# Nanobody mutations against 6135_t:CDS:1 from Paraglomus

Target, 6135_t:CDS:1: MSVAAREFVERKIAENAVILFVKNWCPYCRRAEATINNLVDQYEKVDLAKMPEGEPEGSDIQEYLYQKTKQSTVPNIFIRQQHIGGNDRLQELVANKSIQKILEKL

Starting nanobody (VHH), numbered sequentially along the chain: EVQLVESGGGLVQAGGSLGLSCSASGLIFSENKMGWYRQAPGKQREFVARIMVFGRTRYADTVKGRFTISRDNAKNTVYLQMNSLKPEDTAVYYCSSRSGFSPDYWGQGTLVTVSS

The predicted pose of the binder on its target:
């Protein structure tokens, strides 16, 4: 497990009220982002397929996210440092309006 | 087929108030974020206010505390209440609608003139 990946992930989650870990080619990621874009004015994303030089490899980040959440898939979504899950879970929370309660604490 | 129709524009004295409405058709209103932009003569169109699907709002710094955006999903209508109007608020006001990352839809605009 990469210490750099852990530190990166925890910093990103702590610094951003709404954050998605994605891969830019993933259609479920694009759907989740579109849904989030309807709900909030700003959100952060980390594209695991296009990590900048000097930052951890996307695969190391994904491995840490699995250790942290038991989710190996993208999108991997956090709101107010709480693990929401993937696109299916996000869509469920929107459909039953439970996401409103989560968003009110922003 | 999407249509956004603004109304409520007119001439108002500085310090006064004016309410704008925008009626939407041809879309699933409750699934769209709605916004207001304005364009003064010879200037670029600028953001005024936005209201998200579940009601979170954002305002341009120049209108915070004076303007209020709201929505009524039962009437497919978004509103802009403008208080404490200044001459620099004079512009054509445009309603916008967007879902996800699709292109925005725009209305034809309604003119607001604020006289000193």
């Amino acid at each position: 497990m990469s210490v750099a990946a852990r530190e990166f992930v925890e910093r990103k989650i702590a610094e951003n009220a709404v954050i998605l870990f994605v891969k830019n080619w993933c259609p479920y990621c694009r759907r989740a982002e579109a849904t989030i874009n309807n709900l909030v004015d700003q959100y952060e994303k980390v594209d695991l397929a296009k990590m900048p030089e000097g930052e951890p490899e996307g695969s190391d980040i994904q491995e840490y996210l699995y250790q942290k959440t038991k989710q190996s898939t993208v999108p991997n979504i956090f709101i107010r440092q709480q693990h929401i899950g993937g696109n299916d879970r996000l869509q469920e929370l929107v459909a039953n309006k439970s996401i409103q309660k989560i968003l009110e604490k922003l | 087929e999407v249509q956004l129709v603004e109304s409520g524009g007119g001439l108002v004295q500085a310090g006064g108030s004016l309410g704008l409405s925008c009626s939407a058709s041809g879309l699933i209103f409750s699934e769209n974020k709605m916004g207001w932009y304005r364009q003064a003569p010879g200037k670029q169109r600028e953001f005024v206010a936005r209201i998200m699907v579940f009601g979170r709002t954002r305002y341009a710094d120049t209108v915070k505390g004076r303007f209020t955006i709201s929505r009524d999903n039962a009437k497919n209508t978004v509103y802009l209440q403008m208080n404490s109007l200044k001459p620099e608020d004079t512009a054509v006001y445009y309603c916008s609608s967007r879902s996800g990352f699709s292109p925005d839809y725009w209305g034809q605009g309604t003119l607001v003139t604020v006289s000193s």

All structures and binding outcomes described here are computational predictions rather than measurements.

## Trial 1

Phe54→Leu + Phe101→Leu ranks higher than the starting design and becomes the baseline. In CDR2, Phe54 lies against target Leu39, Val94, Ile99 and Gln100, whereas the smaller leucine reaches only Leu39 and Gln100. In CDR3, Leu101 covers the same helical patch as the phenylalanine, formed by target Glu33, Ala34 and Asn37. Binder Met52 also loses contact with target Asn38. Lost contacts do not explain a gain, but the pair suggests that neither site needs an aromatic ring.

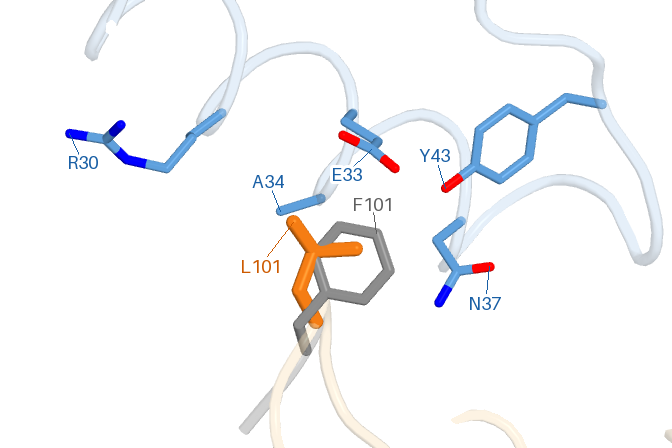
Phe101→Leu, with the old side chain in gray, the new one in orange, and target residues including Glu33, Ala34 and Asn37 in blue. Each close-up shows one of several predicted models, with close polar atoms joined by dashes; the discussion ignores those that don't recur across predictions.

## Trial 2

Met52→Tyr + Arg98→Asn ranks far lower, and the baseline stands. Met52 of CDR2 rests on target Leu39, Val40 and Asp41, where a helix gives way to a loop, while Arg98 of CDR3 only grazes target Asn37 and Asn38. The variant cannot be placed reliably on the target, so its contacts are unknown. A rigid tyrosine ring may fit poorly where flexible methionine lies, although the two mutations are not separated.

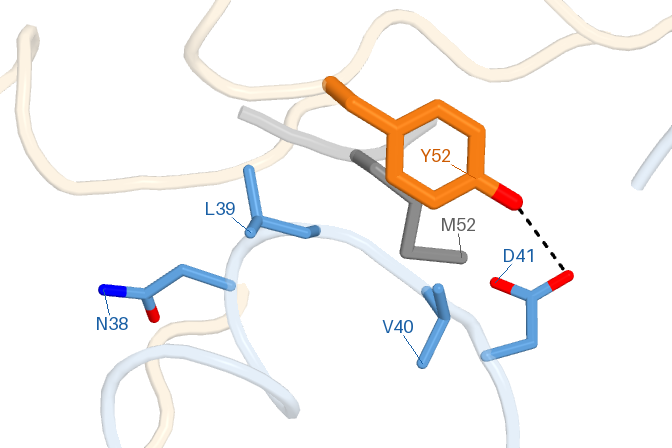
Met52→Tyr beside target Asn38, Leu39, Val40 and Asp41.

## Trial 3

With Met52→Lys + Leu101→Arg, the design ranks far lower and has no dependable predicted complex. Both mutations put a positive charge where a nonpolar side chain meets the target. Acidic partners seem available, since Met52 touches target Asp41 and Leu101 touches target Glu33. However, these residues also cover target Leu39, Val40 and Ala34, and stripping water from a charged group at such surfaces may cost more than a salt bridge could return.

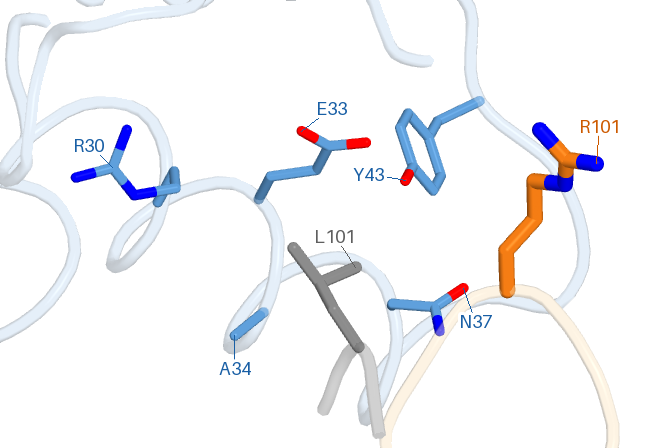
Leu101→Arg, laid onto the baseline complex, near target Arg30, Glu33, Ala34 and Asn37.

## Trial 4

Gly100→Phe + Leu101→Thr ranks far below the baseline. The backbone of binder Gly100 normally hydrogen-bonds to target Asn37 and Asn38. Phe100 loses these bonds and takes over the Glu33, Ala34 and Asn37 patch from Leu101, leaving Thr101 without a consistent contact.

Elsewhere, binder Lys33 gives up its bond to the side chain of target Asn37 and gains one to the Val40 backbone, and binder Arg50 adds packing against target Asp41. Covering the same patch apparently does not compensate for disrupting the hydrogen bonds around the two asparagines.

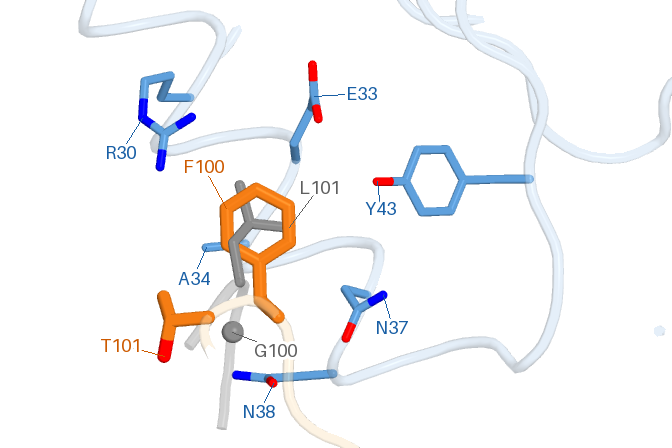
Gly100→Phe + Leu101→Thr beside target Glu33, Ala34, Asn37 and Asn38.

## Trial 5

Arg58→Asn + Ser99→Thr ranks higher, and both mutations are carried forward. Arg58 of CDR2 forms a salt bridge with Asp41 in the target loop and rests against it. Asn58 keeps the packing and offers a neutral hydrogen bond instead. Because binder Arg50 already pairs with Asp41, a short amide may serve as well as a second long cation. Position 99 of CDR3 only brushes target Asn38 as either serine or threonine, and neither mutation can be credited alone.

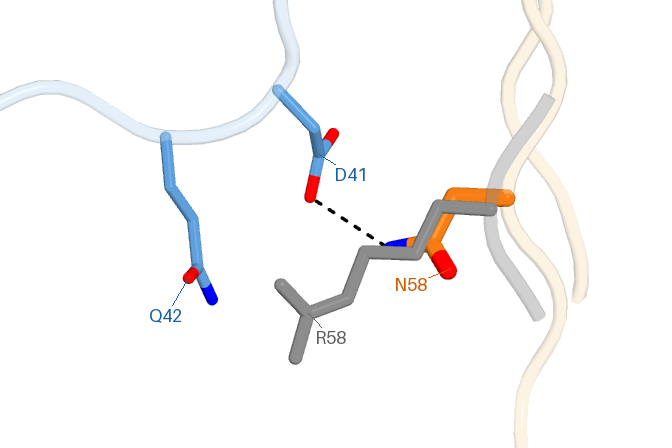
Arg58→Asn next to target Asp41 and Gln42.

## Trial 6

The pair Lys33→Arg + Met52→Ile ranks far lower, with no credible binding geometry. Lys33 of CDR1 hydrogen-bonds to both the side chain and the backbone of target Asn37. Arginine keeps the charge, but its broad, flat tip may not reproduce the bonds of a compact amino group. Isoleucine stays hydrophobic, yet it is shorter than methionine and branches close to the backbone, which could hinder packing along target Leu39, Val40 and Asp41.

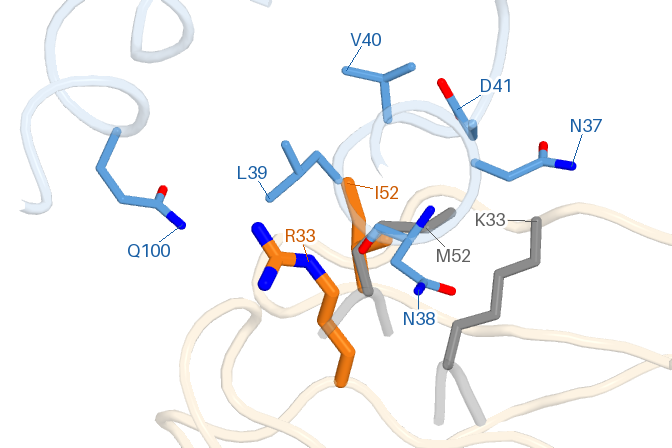
Lys33→Arg + Met52→Ile with target residues including Asn37, Leu39, Val40 and Asp41.

## Trial 7

Arg50→Ile + Gly100→Ala also ranks far lower and leaves the nanobody's position uncertain. Isoleucine cannot make the salt bridge from Arg50 of CDR2 to target Asp41, the baseline's only such pairing. Alanine adds just a methyl group at position 100, but glycine can approach surfaces and adopt backbone angles that other residues cannot. The bonds to target Asn37 and Asn38 may depend on that freedom. Either mutation could account for the drop.

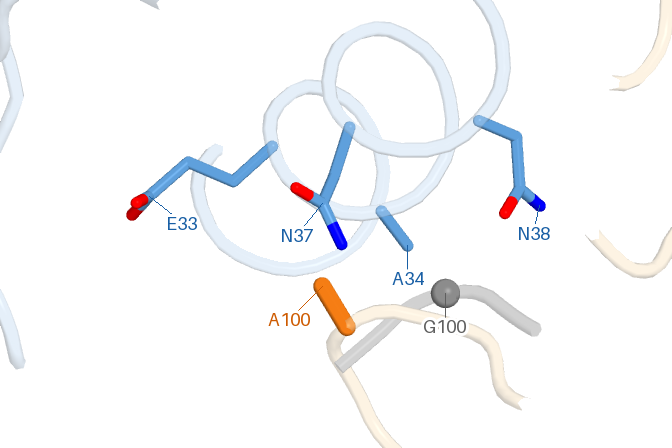
Gly100→Ala near target Glu33, Ala34, Asn37 and Asn38.

## Trial 8

The design carrying Val53→Phe + Asn58→Lys ranks far below the baseline and yields no trustworthy complex. Val53 of CDR2 sits against target Asn38, and their backbones share a hydrogen bond. Phenylalanine could make the same bond in principle, but its bulk may disturb the close approach. Lysine removes the amide that bonds to target Asp41. Positive charge at binder position 58 is unlikely to be the whole explanation, since the earlier designs bind in the model with arginine there.

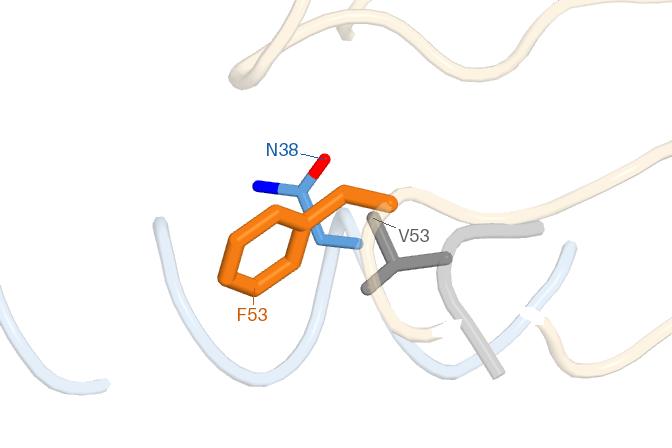
Val53→Phe beside target Asn38.

## Trial 9

Arg98→Gln + Asp104→Glu ranks higher and becomes the new baseline. Both positions are in CDR3. Gln98, like the arginine before it, makes only glancing contact with target Asn37 and Asn38, and neither acidic residue at position 104 engages the target consistently. The contacts therefore do not explain the gain. An effect on the loop's shape or charge is possible.

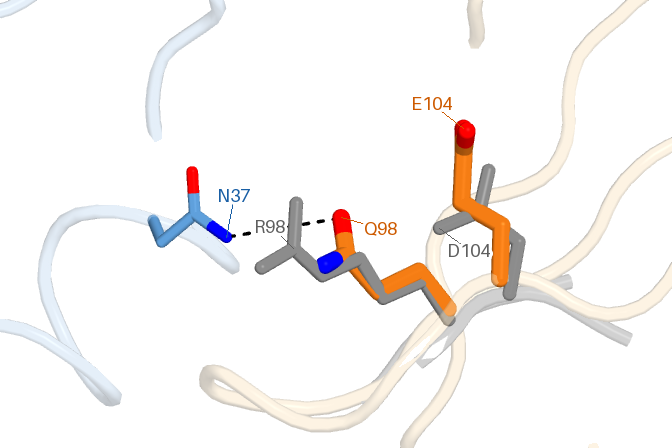
Arg98→Gln + Asp104→Glu, shown with target Asn37.

## Trial 10

Gly100→Ser + Leu101→His ranks far lower, and the prediction settles on no clear arrangement of the two proteins. Serine could offer a hydroxyl to target Asn37 and Asn38, but the existing bonds come from the glycine backbone, which any side chain might displace. Histidine puts a polar ring where leucine covers target Glu33, Ala34 and Asn37. Phenylalanine fits there in the starting design, so polarity is a likelier problem than the ring itself.

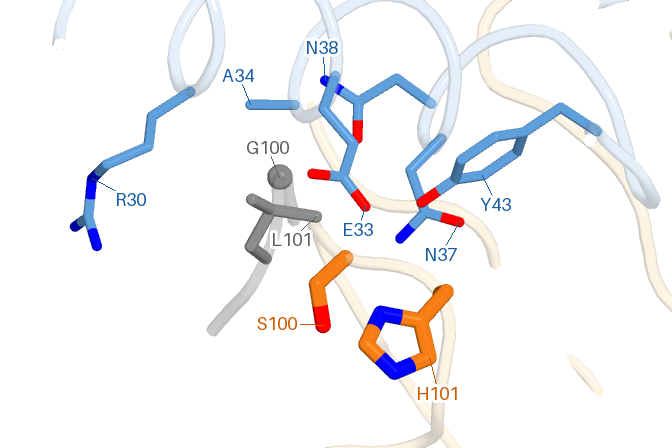
Gly100→Ser + Leu101→His, laid onto the baseline complex, near target Glu33, Ala34, Asn37 and Asn38.

## Trial 11

Introducing Val53→Pro + Leu54→Ser gives a design that ranks far lower and lacks a reliable interface. Proline has no backbone NH and restricts the chain's angles, either of which could upset the backbone bond between Val53 and target Asn38. Serine is too small and polar to replace the hydrophobic surface that Leu54 presents to target Leu39 and Gln100. Together, they plausibly undo two adjacent anchors in CDR2.

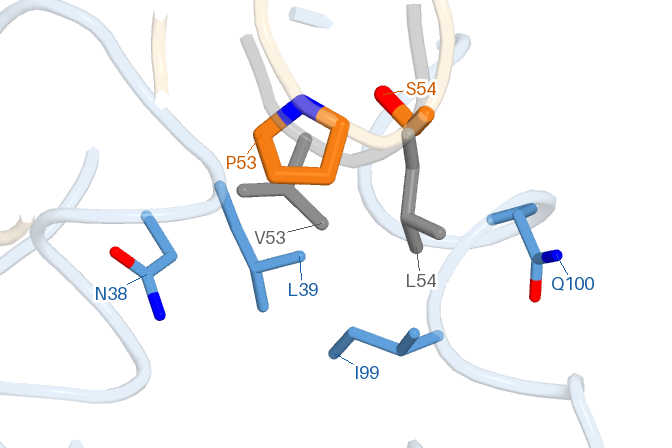
Val53→Pro + Leu54→Ser, laid onto the baseline complex, with target Asn38, Leu39, Ile99 and Gln100.

## Trial 12

Lys33→Arg + Leu101→Asp ranks far lower, again without a well-defined complex. Aspartate replaces leucine's nonpolar contact with a negative charge beside target Glu33, where repulsion would be expected. Arginine once more replaces the lysine that bonds twice to target Asn37. Both designs containing Arg33 rank far lower, but each also changes a packing residue, so the case against arginine remains indirect.

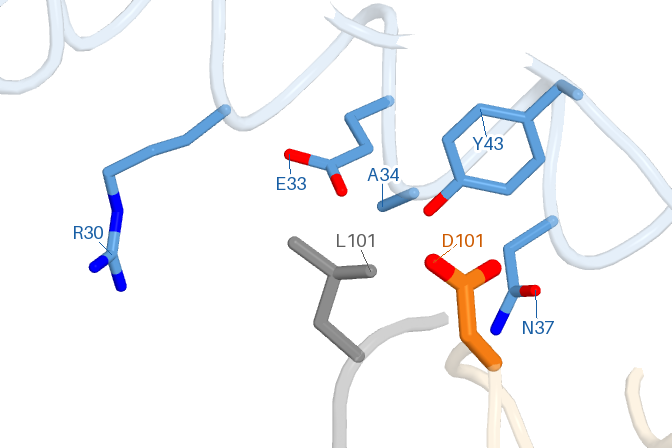
Leu101→Asp, laid onto the baseline complex, near target Arg30, Glu33, Ala34 and Asn37.

## Trial 13

Gly100→Ser + Leu101→Val ranks far below the baseline, and its placement on the target is unresolved. Valine keeps position 101 nonpolar but may be too short to cover target Glu33, Ala34 and Asn37. Ser100 gives the same outcome beside valine as beside histidine. This fits a need for glycine next to target Asn37 and Asn38, although Leu101 is lost in both cases.

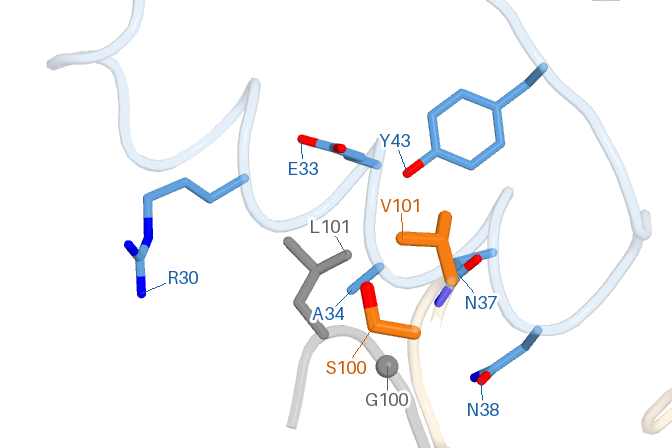
Gly100→Ser + Leu101→Val, laid onto the baseline complex, near target Glu33, Ala34, Asn37 and Asn38.

## Trial 14

For Arg56→Tyr + Gly100→Asn, the design ranks far lower and no convincing complex emerges. Arg56 of CDR2 reaches the target's C-terminal end, where it hydrogen-bonds to the Leu103 backbone and lies along Leu103 and Leu106. Tyrosine can both pack and donate a hydrogen bond, but may lack the reach and flexibility to do so here. Asparagine again adds a side chain where Gly100 meets target Asn37 and Asn38, which might be enough to cause the drop.

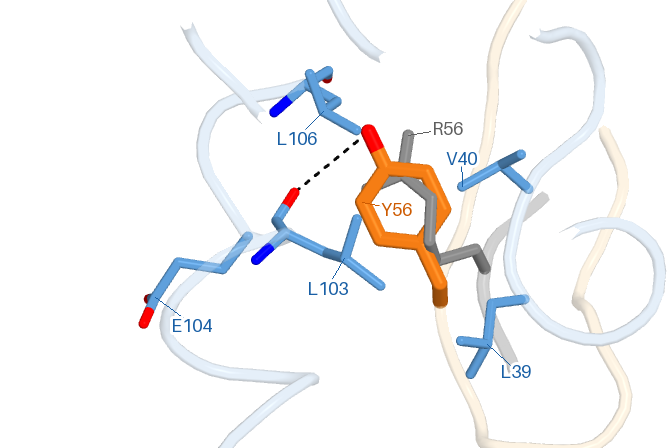
Arg56→Tyr among target residues including Leu103, Glu104 and Leu106.

## Trial 15

Arg50→Asn + Arg56→Leu ranks far lower, with no secure prediction of how the proteins meet. Asn50 is short and neutral and cannot form the salt bridge to target Asp41, so the swap accepted at binder position 58 may not transfer to position 50. Leu56 suits target Leu103 and Leu106 chemically, but its side chain cannot bond to the Leu103 backbone. The loss of these two polar links is a plausible cause.

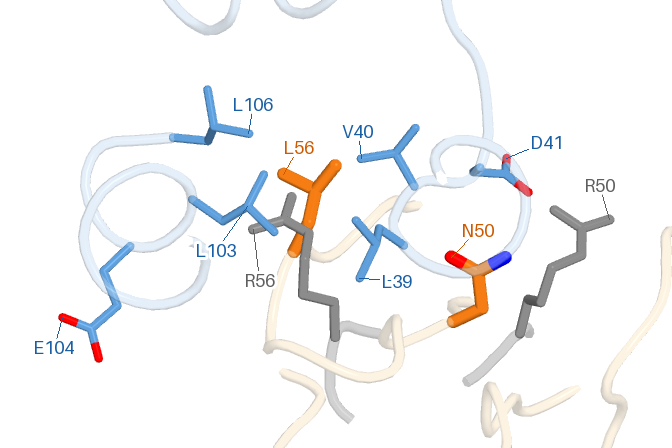
Arg50→Asn + Arg56→Leu with target residues including Asp41, Leu103 and Leu106.

## Trial 16

Arg50→Ile + Leu101→Ile ranks far lower and produces no reliable bound structure. At position 101, isoleucine keeps leucine's size and hydrophobicity, although its different branching could alter the fit against target Glu33, Ala34 and Asn37. The more drastic chemical change is at position 50. All three designs lacking Arg50 rank far lower, consistent with an important salt bridge to target Asp41, though each carries a second mutation.

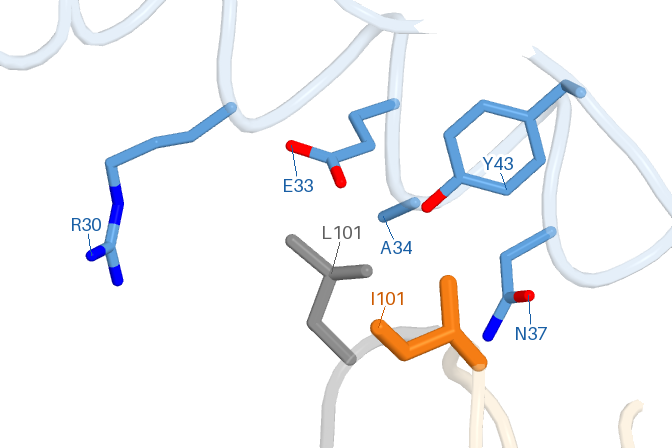
Leu101→Ile, laid onto the baseline complex, near target Arg30, Glu33, Ala34 and Asn37.

## Final design and target preferences

The best design is the baseline from trial 9: EVQLVESGGGLVQAGGSLGLSCSASGLIFSENKMGWYRQAPGKQREFVARIMVLGRTNYADTVKGRFTISRDNAKNTVYLQMNSLKPEDTAVYYCSSQTGLSPEYWGQGTLVTVSS

It carries Phe54→Leu + Arg58→Asn + Arg98→Gln + Ser99→Thr + Phe101→Leu + Asp104→Glu and ranks far higher than the starting design. Its interface is predicted with confidence.

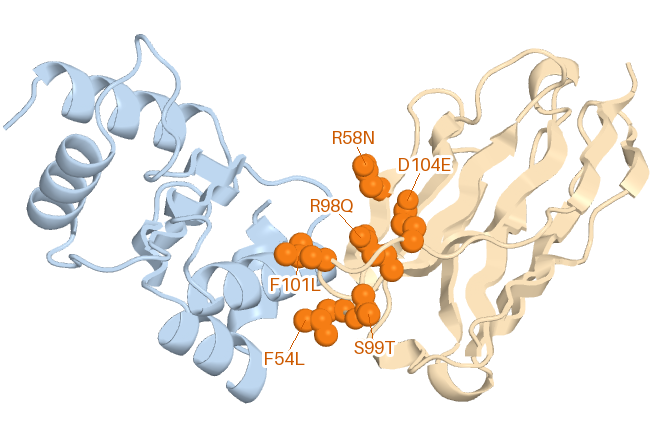
The whole final complex, with the target in pale blue, the binder in pale orange and the side chains that differ from the start as orange spheres.

The predictions favor a binder that surrounds target Asn37 and Asn38 with hydrogen bonds, supplied here by the Lys33 side chain and the backbones of Val53 and Gly100. They also favor meeting target Asp41 with a salt bridge from Arg50 and a neutral amide from Asn58, while Arg56 bonds to the backbone of target Leu103 and packs along Leu103 and Leu106.

Around these polar anchors, the preferred side chains are nonpolar and moderate in size. Flexible Met52 lies along target Asn38 to Asp41, Leu54 rests on Leu39 and Gln100, and Leu101 covers Glu33, Ala34 and Asn37. Binder positions 98, 99 and 104 make little or no contact and accept some variation.

Because every trial changes two residues, the individual preferences are inferences. On that basis, the predictions argue against any side chain at binder position 100, charged or polar residues at 54 and 101, and a ring or proline at 53. They also disfavor replacing Lys33, Arg50, Met52 or Arg56, even where the substitute looks chemically similar.